Q: The target is the Rab-GAP TBC domain of human growth hormone-regulated TBC protein 1.

Target sequence: GVPLEHRARVWMVLSGAQAQMDQNPGYYHQLLQGERNPRLEDAIRTDLNRTFPDNVKFRKTTDPCLQRTLYNVLLAYGHHNQGVGYCQGMNFIAGYLILITNNEEESFWLLDALVGRILPDYYSPAMLGLKTDQEVLGELVRAKLPAVGALMERLGVLWTLLVSRWFICLFVDILPVETVLRIWDCLFNEG

Starting minibinder: MKKKKKGKRLVEKVWDIFEEKHGNPLKGLLILIAGLYYNLMGEKPDIEEILKKSDEELEEKIEEILSKFNGEVIKKIYKKIFN

A: Every structure and outcome here is a computed prediction, not a laboratory measurement.

Q: The first candidate is G35→V in the binder's helix 2, where glycine only grazes target D173 and I174. I need a binder at least as good as the starting design. Is this one predicted to clear that bar?

A: No, it falls short. Valine rests against target I174, while binder L32 loses its backbone hydrogen bond to target W166. A branched side chain may crowd a spot where glycine lets the helix sit close.

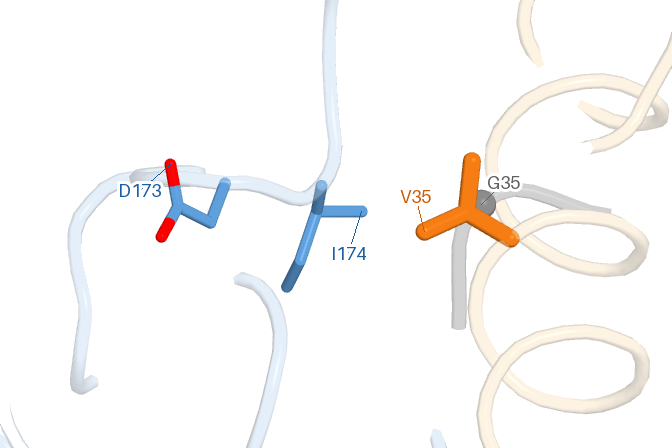
G35→V beside target D173 and I174, with the old residue gray, the new one orange and target residues blue. Dashes in these pictures mark polar contacts in a single prediction; a bond that most other predictions lack is treated as absent in the text.

Q: Next come F18→V, L66→H and K80→E together. Binder F18 touches target L175, L66 meets target L151 and L155, and K80 makes a backbone hydrogen bond to target Q88 near the like-charged R165. Is predicted affinity enhanced over the running best?

A: No, it is greatly diminished, and the pose shifts. V18 only brushes target L175 and T179, H66 lies against target L151, R154 and L155, and E80 has no lasting contact. Poorer hydrophobic packing is a plausible cause, but no single swap can be blamed.

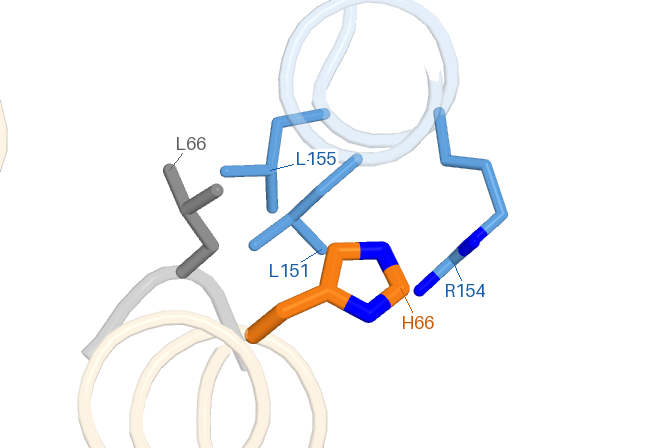
L66→H with target L151, R154 and L155, the old binder overlaid on the new pose.

Q: Consider K5→W, L10→M and N83→Q. Binder K5 has no stable partner, L10 in helix 1 nestles among target Y122, F167, F171 and L187, and N83 skims target Q88. Is predicted binding lower or higher afterward?

A: Lower. W5 reaches target C186, M10 trades target F171 for L119, and Q83 sits free. Binder N39 also loses its hydrogen bond to target R165. Flexible methionine may fit the aromatic pocket less well, though its effect is not isolated.

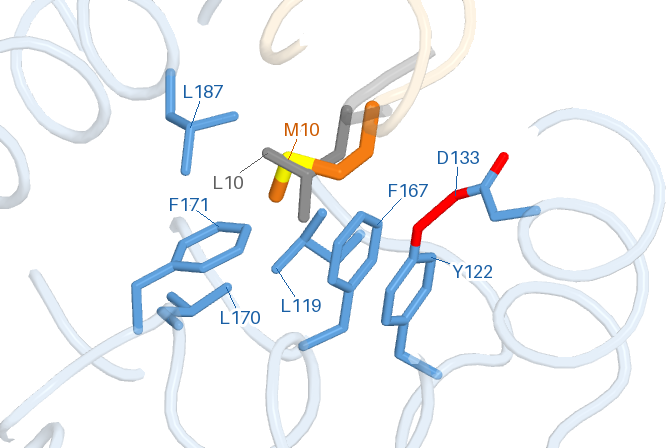
L10→M among target L119, Y122, F167, F171 and L187.

Q: L32→V changes a helix 2 leucine that contacts target W166, F171 and L175, with a backbone hydrogen bond to W166. Is it expected to be at least as good as the running best?

A: No, it falls far short. V32 touches target W166 and I174, but the hydrogen bond disappears, and binder I33 and L36 both come off W166. Valine branches right beside the backbone, which may disturb how this helix seats.

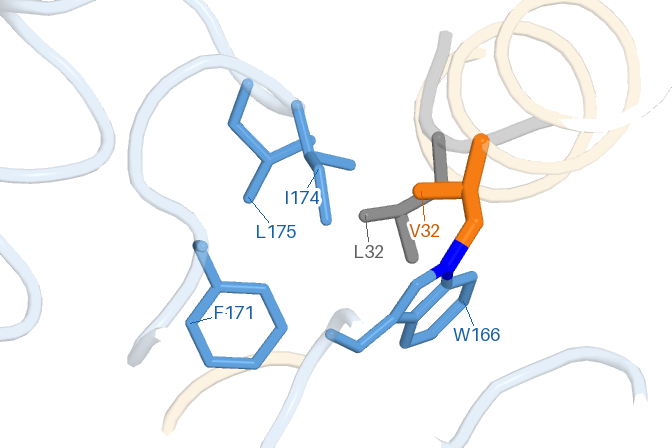
L32→V with target W166, F171, I174 and L175.

Q: Y78→K replaces a helix 5 tyrosine in faint contact with target L161. Does this candidate show enhanced affinity in the predictions?

A: Yes, slightly, and it becomes the running best. K78 settles against target L161, perhaps because lysine's flexible hydrocarbon stem can lie along the leucine while its charge stays in water.

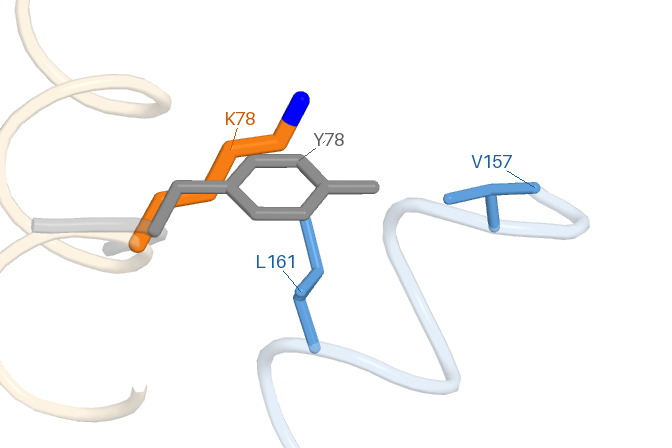
Y78→K near target V157 and L161.

Q: Now take V11→A with L32→A. Binder V11 in helix 1 touches target D133, V136, L137 and F167, and L32 still meets target W166, F171 and L175. Is modelled binding lower or higher?

A: Neither; it is essentially the same, so the pair is not kept. A11 gives up target F167 but adds a backbone hydrogen bond to D133. A32 retains only target W166, hydrogen bond included. This suggests that valine's trouble at position 32 comes from shape more than lost bulk.

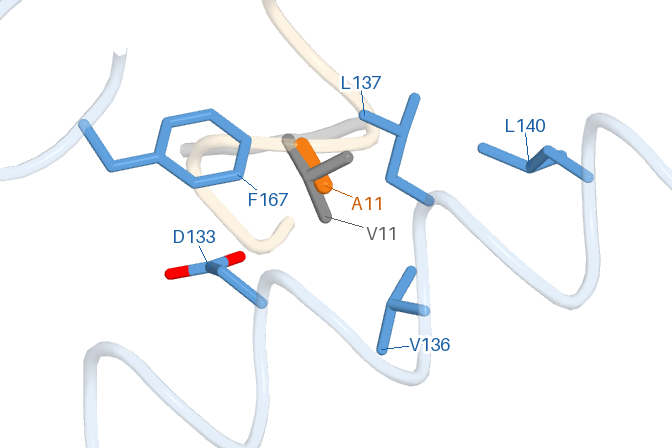
V11→A with target D133, V136, L137, L140 and F167.

Q: K5→F alters the binder's opening loop, where lysine has no regular contact. Is it predicted to at least equal the running best?

A: Yes, it matches it, without replacing it. F5 leans on target C186, and binder K2 and K6 reach target N189 and E190, respectively. Contacts from a presumably mobile loop may add little.

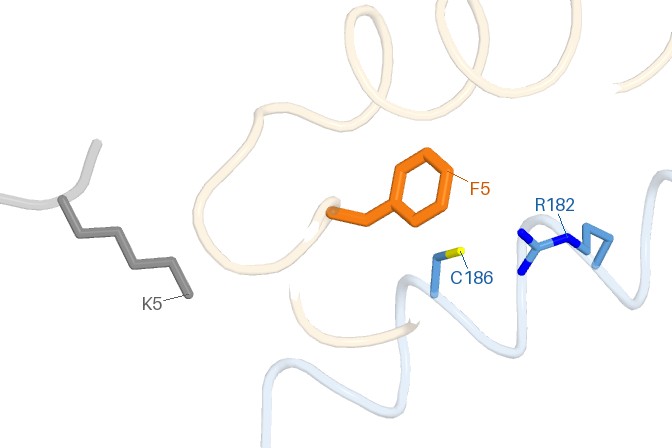
K5→F near target R182 and C186, the old binder overlaid on the new pose.

Q: This candidate combines K5→F, L32→A and I77→L. Binder K5 is unengaged, L32 contacts target W166, F171 and L175, and I77 in helix 5 touches target L161. Is computed affinity enhanced?

A: Yes, slightly, and all three swaps join K78 in the running best. F5 meets target C186, A32 keeps its contact and backbone bond with target W166, and L77 spans target L161 and R165. Leucine's added reach may help, but I77→L never appears alone, so the gain belongs to the combination.

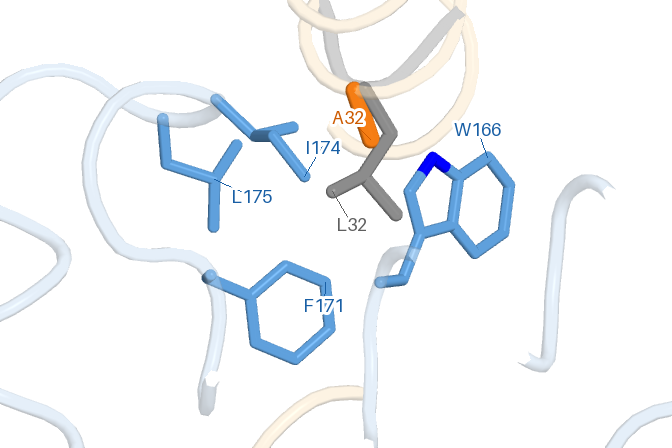
L32→A with target W166, F171, I174 and L175.

Q: Binder I47, in helix 3, has no consistent contact with the target here. Is predicted binding lower or higher after I47→V?

A: Neither, and isoleucine stays. Valine finds no lasting partner either, so trimming a carbon probably changes little at the interface.

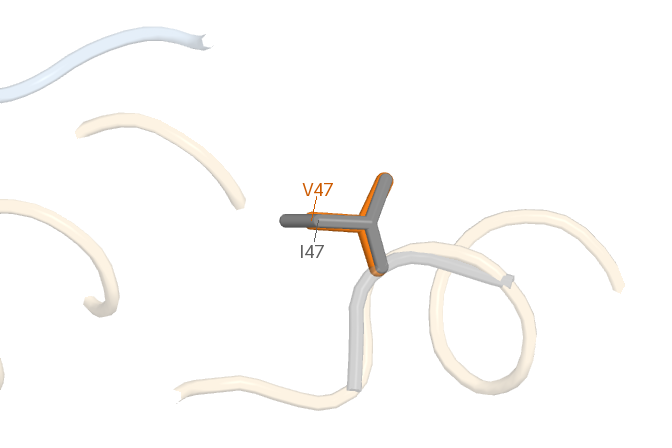
I47→V, with no target residue near enough to draw.

Q: E63→Y removes a helix 4 glutamate that touches target L151 and forms a salt bridge with R154. Does its predicted binding reach the bar set by the running best?

A: Yes, it matches it, though the swap is not carried forward. Tyrosine keeps target L151 but loses the salt bridge. That charge pair may be worth little, or the ring may compensate.

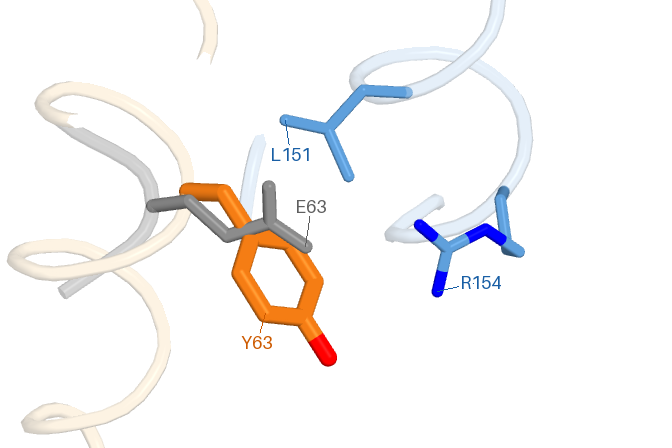
E63→Y beside target L151 and R154.

Q: Take K13→V, K78→Y and F82→T. Binder K13 in helix 1 lies along target C186 and L187 and pairs with E190, while K78 and the loop residue F82 touch target L161. Is affinity expected to be enhanced?

A: No, it is comparable, and the running best stands. V13 loses the salt bridge and contacts target I183 and C186, Y78 stays on target L161, and T82 makes a backbone hydrogen bond to target Q88. Gains and losses may cancel.

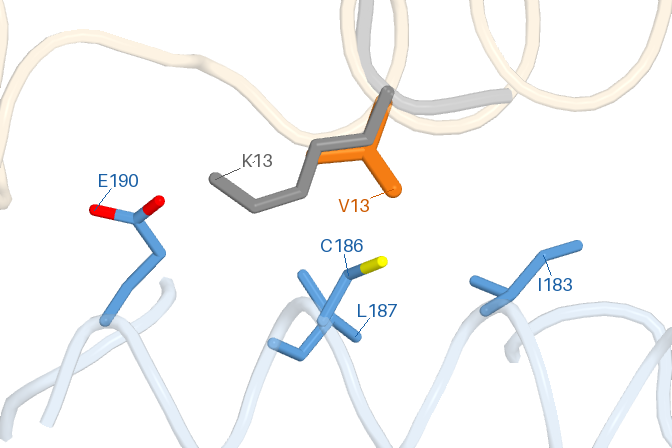
K13→V with target I183, C186, L187 and E190.

Q: What about V11→A with L36→T? Binder V11 meets target D133, V136, L137 and F167, and L36 in helix 2 meets target L162, R165 and W166. Does predicted binding go down or up?

A: Up, and both swaps enter the running best. T36 hydrogen-bonds to target W166 and touches L162 and I174. Binder A11 and L10 both make backbone hydrogen bonds to target D133. Alanine may let helix 1 sit closer while threonine gives the tryptophan a polar partner, but neither swap is isolated.

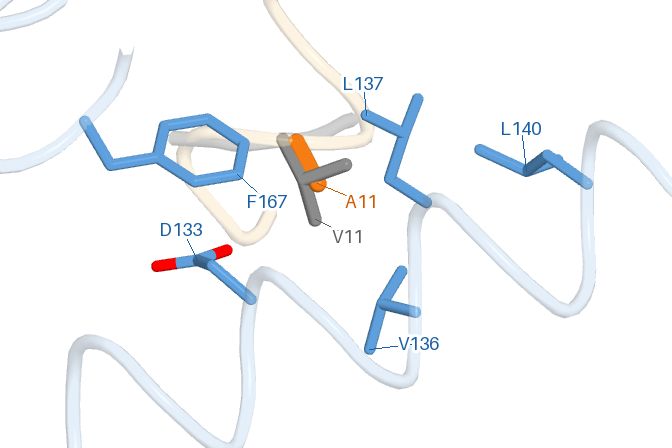
V11→A among target D133, V136, L137, L140 and F167.

Q: Next are R9→Y and L29→V. Binder R9, in the opening loop, touches target T132, forms a salt bridge with D133 and hydrogen-bonds to the G129 backbone. L29 in helix 2 rests on target W166. Is this candidate predicted to hold level with the running best?

A: Yes, it is about equal, and is not adopted. Y9 exchanges those polar links for contact with target T132 and V136, and V29 touches target W159. New packing may offset the lost bonds.

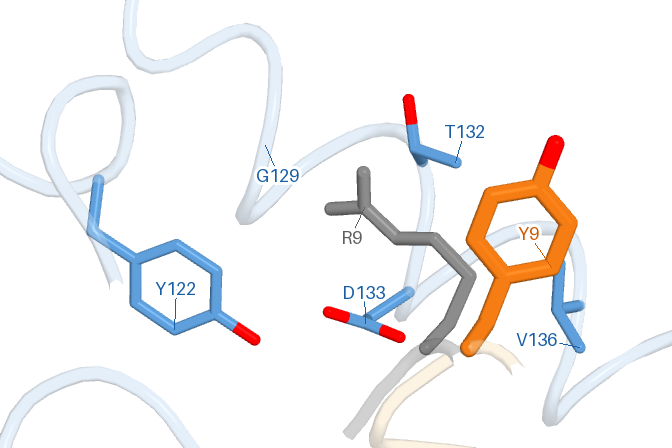
R9→Y with target Y122, G129, T132, D133 and V136.

Q: F5→V and K6→Q change the same loop, where F5 touches target C186 and K6 just reaches target E190. Is modelled affinity enhanced?

A: No, it is comparable, so neither is kept. Neither new residue holds a contact, which suggests that these side chains contribute little.

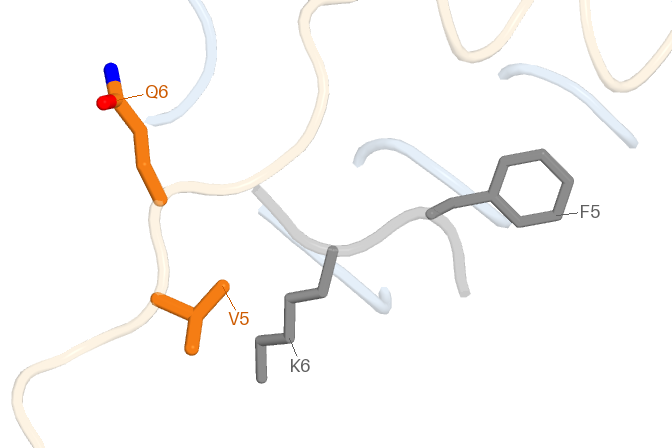
F5→V and K6→Q, the old binder overlaid on the new pose, with no target residue near enough to draw.

Q: Which design ranks best overall?

A: The one carrying K5→F, V11→A, L32→A, L36→T, I77→L and Y78→K. It is predicted to bind far better than the start, and its interface is modelled with confidence.

Its sequence: MKKKFKGKRLAEKVWDIFEEKHGNPLKGLLIAIAGTYYNLMGEKPDIEEILKKSDEELEEKIEEILSKFNGEVIKKLKKKIFN

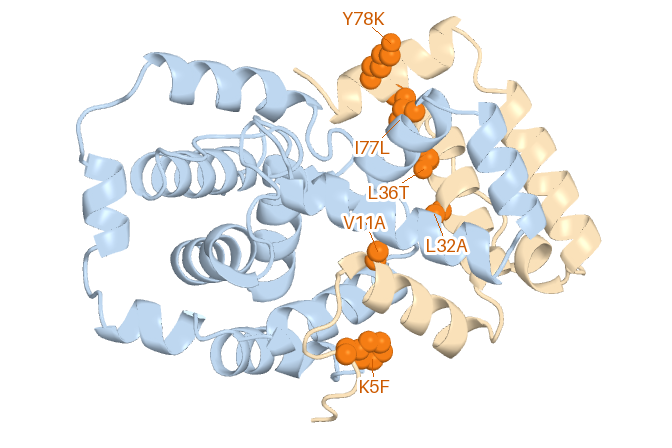
The whole final complex, target pale blue and binder pale orange, with side chains that differ from the start as orange spheres.

Q: What does this target want from a binder?

A: The predictions favor broad hydrophobic contact supported by hydrogen bonds. In the binder's helix 1, L10 sits against target Y122, F167 and L187, A11 lies close to target D133, and F18 covers target L175. Binder V14 meets target F171 and I183, and W15 lies along the target's L137 to L145 stretch, though neither is varied.

Around target W166, they favor small residues on helix 2: glycine at 35, alanine at 32, where leucine also fits, and a hydrogen-bonding threonine at 36. Further along, binder L66 covers target L151 and L155, while L77, K78 and I81 offer hydrocarbon surface to target L161.

The salt bridges from binder positions 9, 13 and 63 appear replaceable, as do the side chains at 5 and 6. The predictions disfavor valine at binder 32 or 35 and, with the individual causes unresolved, the combinations that replace L10, or F18, L66 and K80.